# Binder design against an Acidobacteriota DUF1697 domain-containing protein

Target, a DUF1697 domain-containing protein from Acidobacteriota (possibly a single domain): MRYVAFLRGINVGGNKLIKMDALAAAFTAAGFRNVKTYIASGNVIFESRTSNIDSLEKKAEKKLIETFGHNIAVVIFSLAELQALIESDVFTRITSQADAMLLVTFLKTNVKPAKLPIESKTENLKVFAMQDRVAFTVALRKKTGWFGFPNNFIEKQLGVGATTRQWRTLKKVVAVANAI

Starting minibinder: MTKIQKLILKSYKFQEPFFKGLLTILGFGPKLSEKEKKKLFKKILKNTGFPFEEQKENFIEDLVKRAKLTKKEAKEVWRYLKKEYNKLVKKYQ

Computed backbone of the complex, before any changes:
């Protein structure tokens, strides 16, 4: 079965610097098969006979701390789950807004907020939908001109480890995974 | 003035804060001391949520849409910024 691992917080702002070839080698050394990495945020495509997501995440996290000396959270989805997510096309009905960023946040566990949407005025963003372990965000520019970034807000609101990608990045990861 | 410098000056005020900060360090904005450049560099790194390379598509789209560069011209500015960013990372380690 084919999976994608999303690593939390590597190669951002000079922190937790990991080369993609070293990351691929670490996953291979952990016993995952047909390993391919995609771009610096740490998206790892791999195959495993095991279907237990928690077991796969713990195995990857253990290898990453052993290899790189960093405690790096890993969130894993099957390729089939990610394909279904893209086909649902949650962003289709979003009102066109100039200067908006579309983001997906992958959660370690299936935790739901009491009510949607949830907003952060500080980050100038809205989490408008969730499907299973995935939250969908529209972010606008803050007063500083930066786009808001939902990861820490979502982790705090839901009490769960999470990692975030741009919607366009997720689509490219899935395209790469399908082309193998 | 070089072709790339002209393209940067044309696009400077339309750049996202991360890239405008980077361009300011590189001399396209207010003059800064070396101490001020280092402080600004650390500040712009702290405020990004994604790796540098993952911002490429948004950068190119912004320059084409807002600064009216061609896609080819925007890619030239990106290549320049990538090279200079890598030098600054080494300089301010």
């Amino acid at each position: 079965m084919r999976y994608v691992a999303f690593l939390r917080g590597i190669n951002v702002g000079g922190n937790k610097l990991i080369k993609m070839d070293a990351l691929a080698a670490a996953f291979t050394a952990a016993g995952f098969r047909n390993v391919k990495t995609y771009i610096a945020s740490g998206n790892v495509i791999f195959e495993s006979r095991t279907s237990n997501i928690d077991s796969l995440e713990k195995k990857a996290e253990k290898k990453l701390i052993e290899t790189f000396g960093h405690n790096i959270a890993v969130v894993i989805f099957s390729l089939a789950e990610l394909q279904a997510l893209i086909e649902s096309d949650v962003f289709t009905r979003i009102t066109s807004q100039a200067d908006a960023m579309l983001l997906v946040t992958f959660l370690k566990t299936n935790v739901k907020p009491a009510k949607l949407p949830i907003e952060s005025k500080t980050e100038n963003l809205k989490v408008f939908a969730m499907q299973d372990r995935v939250a969908f965000t529209v972010a606008l520019r803050k007063k500083t001109g930066w786009f808001g970034f939902p990861n820490n807000f979502i982790e705090k609101q839901l009490g769960v480890g999470a990692t975030t990608r741009q919607w366009r990045t997720l689509k490219k990861v899935v395209a790469v995974a399908n082309a193998i | 003035m070089t072709k790339i410098q002209k393209l940067i000056l044309k696009s400077y005020k339309f750049q996202e804060p991360f890239f405008k900060g980077l361009l300011t360090i590189l001399g396209f904005g207010p003059k800064l001391s070396e101490k001020e450049k280092k402080k600004l560099f650390k500040k712009i790194l702290k405020n990004t949520g994604f790796p540098f390379e993952e911002q490429k598509e948004n950068f190119i789209e912004d320059l084409v849409k807002r600064a009216k560069l061609t896609k080819k011209e925007a890619k030239e500015v990106w290549r320049y910024l990538k090279k200079e960013y890598n030098k600054l990372v080494k300089k301010y380690q």

All structures and binding effects described here were computational predictions, not measurements.

## Round 1: E16S/T48N

The E16S/T48N variant was predicted to bind about as well as its parent, the starting design. Binder loop residue 16 traded a salt bridge with target Arg141 for packing on Trp146, while Asn48 lost threonine's faint contact with target Val12 and Gly13. The pose shifted, bringing binder Asn58 onto target Trp146 and taking binder Pro17 and Phe18 off it. Gains and losses may have cancelled, and the parent stayed.

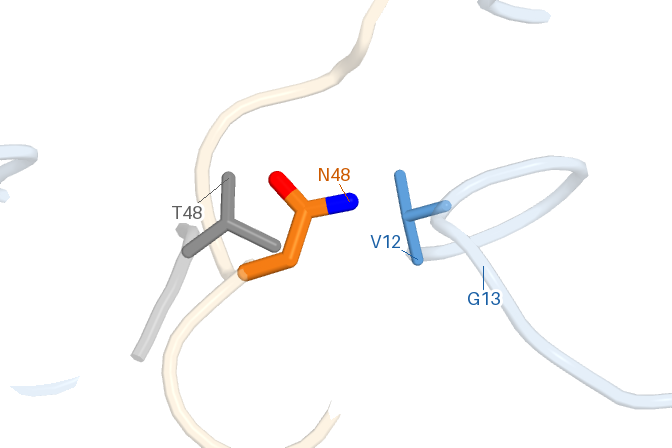
T48N near target Val12 and Gly13, with the old binder laid onto the new pose (old side chain gray, new orange, target residues blue). Throughout, dashed lines are the polar contacts of just the one model drawn; the discussion ignores those that don't recur across predictions.

## Round 2: P51S/Q93L

With P51S/Q93L, the binder gripped the target better in the model. Binder Ser51, in a loop, kept proline's packing on target Ala40 and Ser41 but gave up Asn11 and Val12. At the binder's C-terminus, Leu93 grazed target Gly14, where glutamine had made no stable contact. Serine may have freed the loop backbone, though neither change was tested alone. This became the parent.

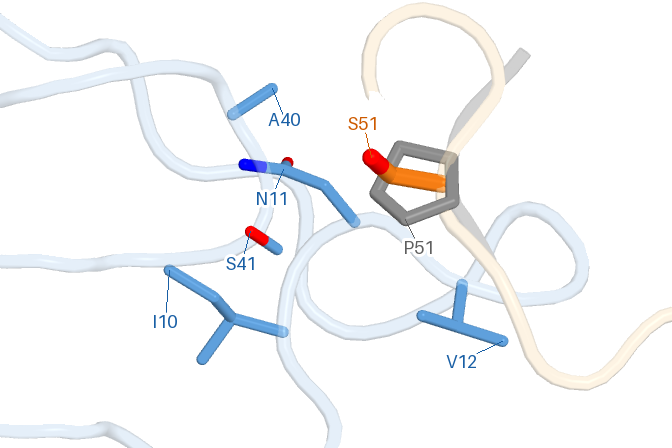
P51S beside target Asn11, Val12, Ala40 and Ser41.

## Round 3: P17L/F50Y

As a result of P17L/F50Y, predicted affinity decreased. In binder helix 2, Leu17 lay against target Thr144 instead of Gly145 and Trp146. Binder Tyr50 kept phenylalanine's packing on target Met101, Leu103 and Phe149, exchanged Gln166 for Trp146, and hydrogen-bonded to the Gly148 backbone. However, binder Phe18 and Asn47 came off target Trp146, perhaps costing more than the new bond repaid. The parent was kept.

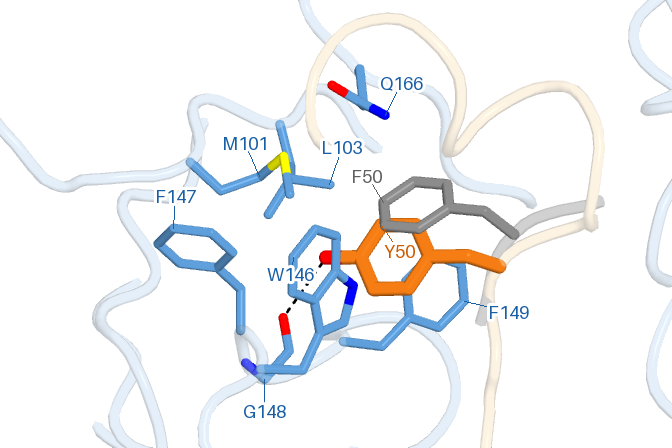
F50Y among target Met101, Leu103, Trp146, Gly148 and Phe149.

## Round 4: P17I/F18V

Per the model, binding after P17I/F18V moved downward from the parent. Both binder residues still touched target Trp146, but Ile17 lacked proline's contact with Gly145, and binder Glu54 stopped packing on target Thr169. Valine probably offered the tryptophan ring less surface than phenylalanine had. Both changes were dropped.

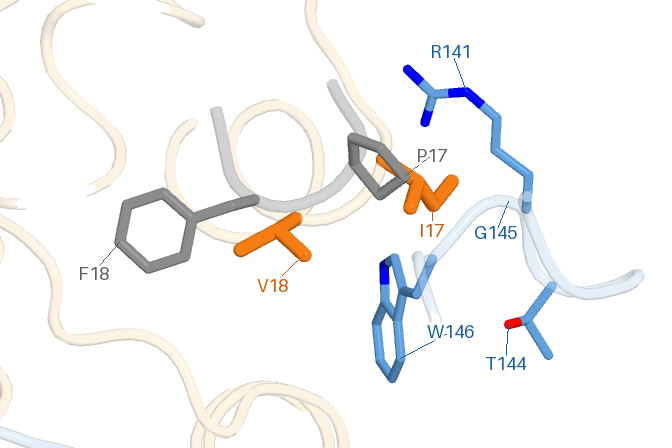
P17I/F18V next to target Gly145 and Trp146.

## Round 5: E54K/E61D

The model suggested that E54K/E61D severely hindered recognition of the target, and no reliable pose emerged. In the parent's helix 4, Glu54 had packed on target Ile39, Arg165 and Thr169 and hydrogen-bonded to Thr169 and the Gln166 backbone. Binder Glu61 had formed a salt bridge with target Arg168. Lysine plausibly suited this arginine-bearing patch poorly, and the shorter aspartate may have fallen short of its partner. The parent stood.

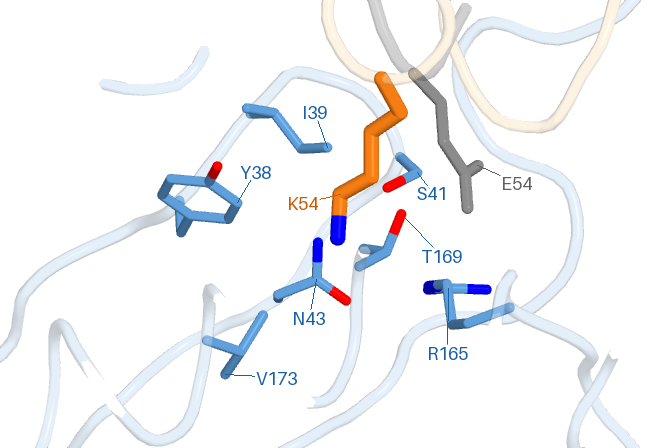
E54K laid onto the earlier pose, near target Ile39, Ser41, Arg165 and Thr169.

## Round 6: I44V/F50L/S51P/Q55N

The binder was altered by I44V/F50L/S51P/Q55N, and its predicted grip loosened. Binder Val44, in helix 3, only brushed target Trp146, where isoleucine had packed, and binder Leu50 lost target Leu103. Restoring binder Pro51 recovered target Asn11 and Val12, while position 55 had no lasting contact either way. The smaller hydrophobic side chains probably filled their sites less well. Nothing was carried forward.

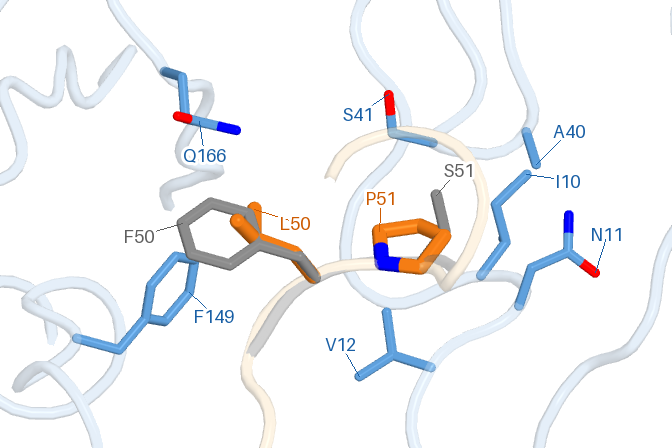
F50L/S51P near target Asn11, Val12, Ala40, Ser41, Phe149 and Gln166.

## Round 7: E16L/N47K

The E16L/N47K variant was predicted to bind better. Binder Leu16 gave up the salt bridge with target Arg141 and packed on Phe147, while binder Asp62 took over pairing with that arginine. Binder Lys47 packed on target Trp146, as asparagine had. Nonpolar carbon against these aromatic rings may have outweighed losses elsewhere, including binder Asn58's hydrogen bond to target Arg168. This became the parent.

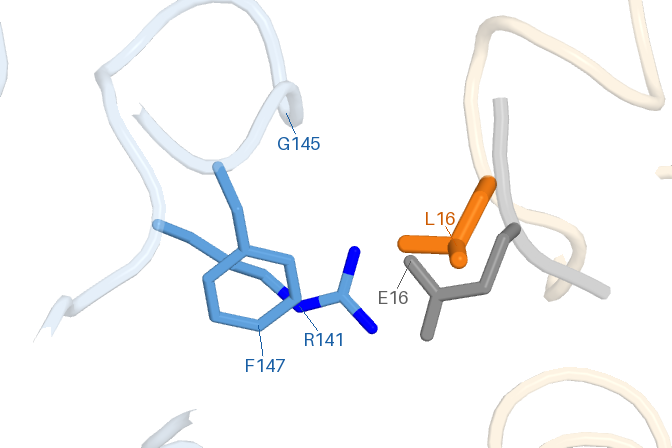
E16L near target Arg141, Gly145 and Phe147.

## Round 8: L45S/K47N

With L45S/K47N, the modelled binder gripped the target worse. Both helix 3 positions kept their target partners, Gly13 for Ser45 and Trp146 for Asn47, but binder Phe50 lost target Gln166. Shorter polar side chains probably buried less surface. The result fitted a preference for lysine at 47 without isolating it, and the parent stayed.

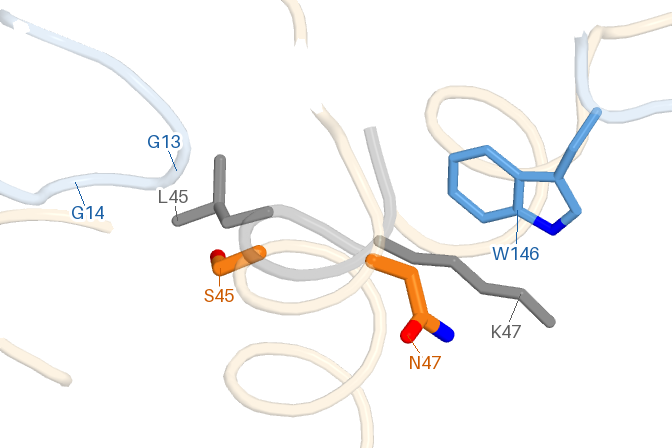
L45S/K47N beside target Gly13, Gly14 and Trp146.

## Round 9: L22I/L23A/E53D

As a result of L22I/L23A/E53D, predicted affinity increased. Binder positions 22 and 23, in helix 2, had no stable target contact before or after. Binder Asp53 merely grazed target Ala40, whereas glutamate had packed on Ile39. Binder Glu54 gained a hydrogen bond to target Ser41, and binder Phe50 lost target Gln166. These contacts did not clearly explain the gain. The variant became the parent.

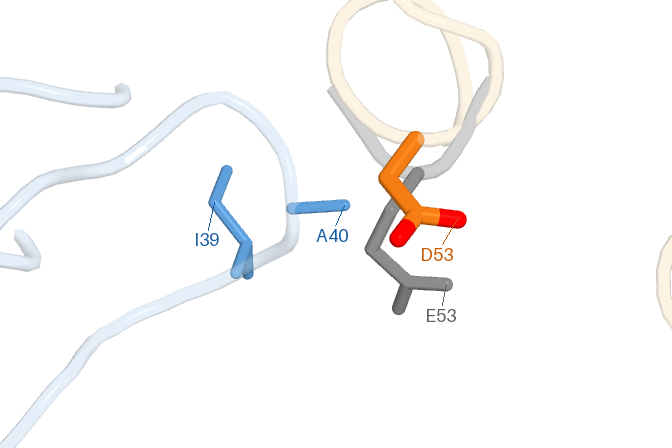
E53D beside target Ile39 and Ala40.

## Round 10: S11V/S51N/D62E

Per the model, binding after S11V/S51N/D62E moved sharply downward, leaving no trustworthy pose. In the parent, Ser11 had made no stable target contact, Ser51 had rested on target Ser41, and Asp62 had paired with target Arg141. Asparagine may have crowded the loop, or the longer glutamate misplaced its charge, but the cause was unresolved. The parent was kept.

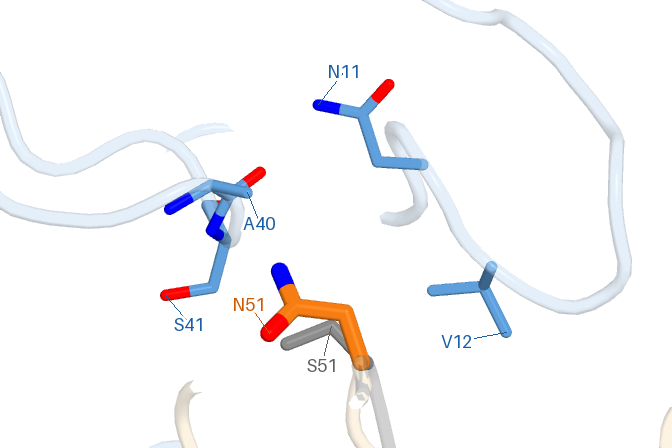
S51N near target Asn11, Val12, Ala40 and Ser41.

## Round 11: L16E/K47Y/F50N/E57D

The model suggested that L16E/K47Y/F50N/E57D greatly hindered recognition, and it could not place the binder with confidence. The parent's Leu16 and Lys47 had covered target Phe147 and Trp146, its Phe50 had packed on Met101, Leu103 and Phe149, and its Glu57 had paired with Lys172. Polar residues at 16 and 50 likely suited those nonpolar surfaces poorly, and the shorter Asp57 may have weakened the salt bridge. All were discarded.

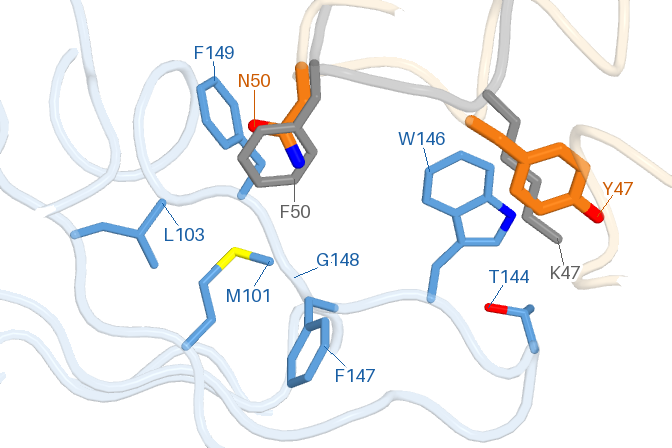
F50N/K47Y near target Met101, Leu103, Trp146 and Phe149.

## Round 12: F18R/E57R

The binder was altered by F18R/E57R, and its computed grip loosened greatly. Binder Arg18 still packed on target Trp146 and added a hydrogen bond to the Val12 backbone. Binder Arg57 remained against target Arg168, but the salt bridge with Lys172 gave way to neighbouring positive charges. That repulsion was a likely contributor. The parent stood.

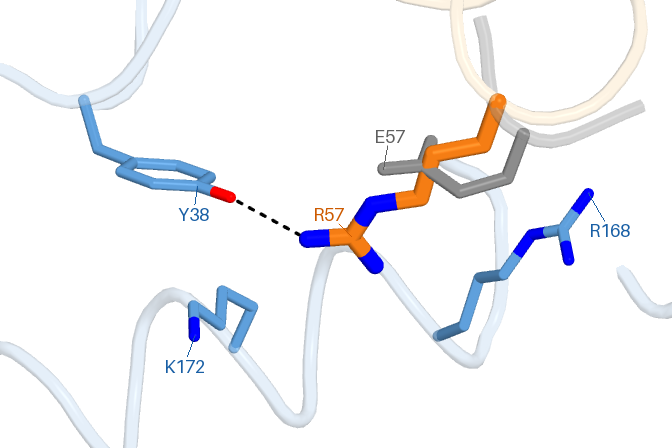
E57R beside target Arg168 and Lys172.

## Round 13: K47W/G49E/F50Y/E57W

The K47W/G49E/F50Y/E57W variant was predicted to bind far worse. Binder Glu49 packed on target Phe149, which glycine had only skimmed, and hydrogen-bonded to Asn152. Binder Tyr50 added target Phe147 and again bonded to the Gly148 backbone. Yet binder Trp47 had little contact with target Trp146, and binder Trp57 could not form the salt bridge with target Lys172. The new bonds apparently did not compensate, and the parent stayed.

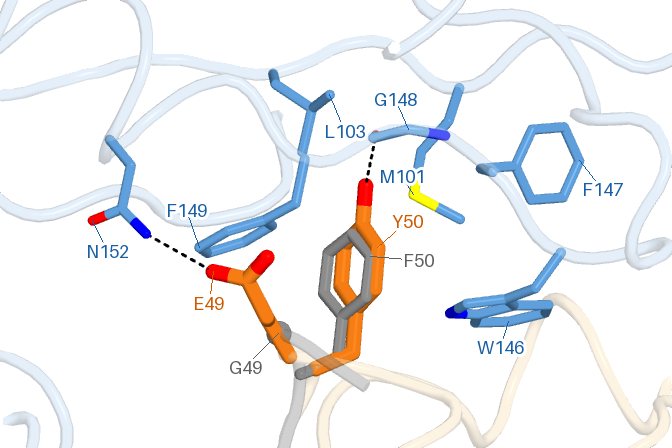
F50Y/G49E near target Met101, Leu103, Gly148, Phe149 and Asn152.

## Round 14: E57R/E61H/D62L

With E57R/E61H/D62L, the modelled grip was far worse, and no dependable pose was found. The parent's Glu57, Glu61 and Asp62 had formed salt bridges with target Lys172, Arg168 and Arg141, respectively. Stripping these acids from helix 4 and adding a positive charge probably spoiled its match to the basic target surface. The changes were dropped.

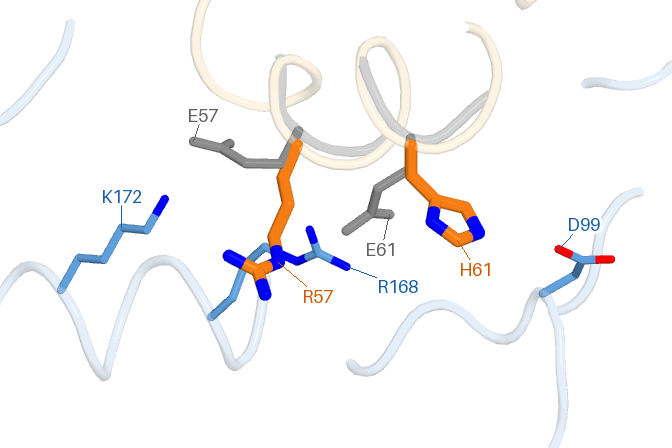
E57R/E61H laid onto the earlier pose, near target Asp99, Arg168 and Lys172.

## Round 15: S33T/N86L

After S33T/N86L, predicted affinity held roughly steady. Neither binder position, 33 in a loop or 86 in helix 5, had stable target contact before or after, which probably explained the tolerance. The parent was retained.

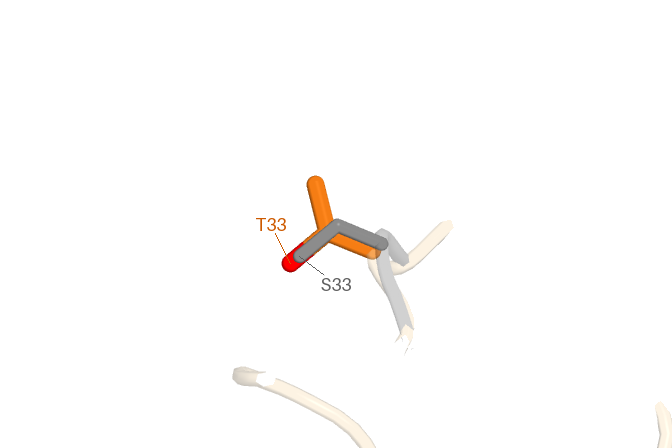
S33T, with no target residue close enough to draw.

## Round 16: T48N/F52I/Q55L/Y80F

Per the model, binding after T48N/F52I/Q55L/Y80F moved upward. Binder Asn48 packed on target Trp146, as threonine had in the parent. Binder Leu55 grazed only target Met101, where glutamine had also brushed Phe147 and Gln166, and positions 52 and 80 stayed without stable target contacts. Meanwhile, binder Phe50 gained target Phe147 and Gly148, and binder Asp53 gained target Ile39, though binder Glu54 lost packing on target Gln166. The changes may have acted indirectly by reseating the Phe50 loop. This became the parent.

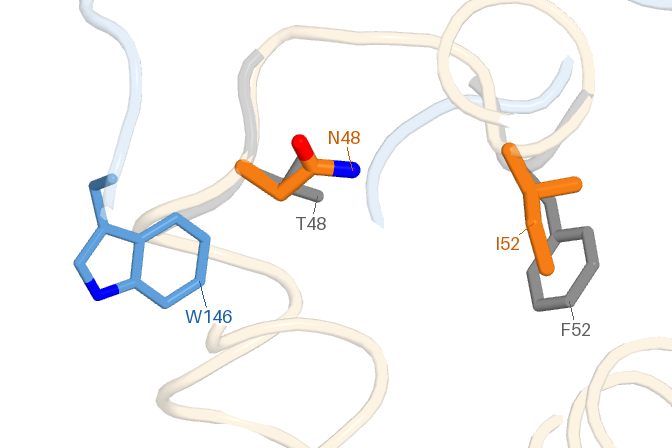
T48N/F52I with target Trp146.

## Round 17: F18L/E57M/N58F

The model suggested that F18L/E57M/N58F strongly hindered recognition. Binder Leu18 stayed on target Trp146, but binder Met57 lost both Arg168 packing and the Lys172 salt bridge on the target. Binder Phe58 exchanged a hydrogen bond to target Gln166 for packing on Asp99, Ala100, Met101 and Phe147. Binder Leu16 came off target Phe147, perhaps displaced by the new ring. The added packing seemingly did not repay the lost polar interactions, and the parent was kept.

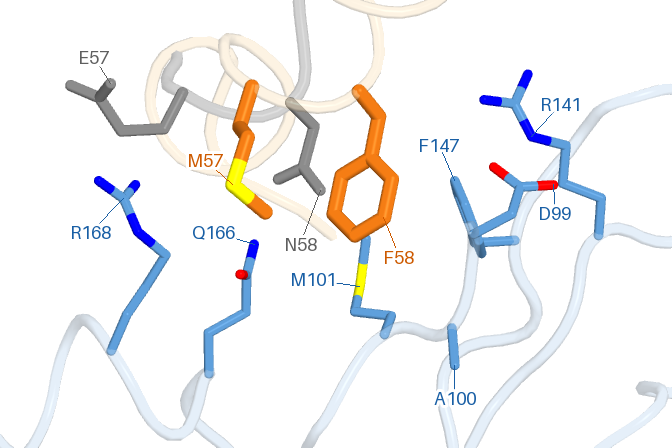
N58F/E57M near target Asp99, Met101, Phe147, Gln166 and Arg168.

## The final design

The round 16 variant was the best overall, combining the changes from rounds 2, 7, 9 and 16. It had a confidently modelled interface and was predicted to bind far better than the start.

Final sequence: MTKIQKLILKSYKFQLPFFKGIATILGFGPKLSEKEKKKLFKKILKKNGFSIDELKENFIEDLVKRAKLTKKEAKEVWRFLKKEYNKLVKKYL

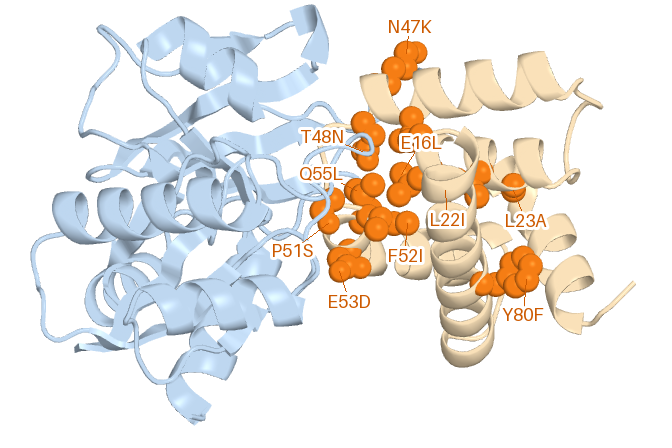
The final complex, with the target pale blue, the binder pale orange and side chains differing from the start as orange spheres.

## What the predictions favored

Because changes always came in groups, preferences at single positions remained inferences. The predictions favored nonpolar cover for the target's aromatic loop: binder Leu16 on Phe147, and Pro17, Phe18, Ile44 and the long Lys47 chain around Trp146. They also favored phenylalanine at binder position 50, against target Met101, Leu103 and Phe149, followed by a small serine at 51.

Binder helix 4 needed acids and hydrogen-bonding groups. Glu54 engaged target Ser41, Gln166 and Thr169, and Asn58 bonded to Gln166. Binder Glu57, Glu61 and Asp62 paired with target Lys172, Arg168 and Arg141.

The predictions argued against removing or reversing those charges, and every variant that replaced Glu57 fared far worse, even with aspartate. They also disfavored shrinking the hydrophobic contacts or replacing Phe50. Added hydrogen bonds or bulk did not rescue variants that disturbed these positions.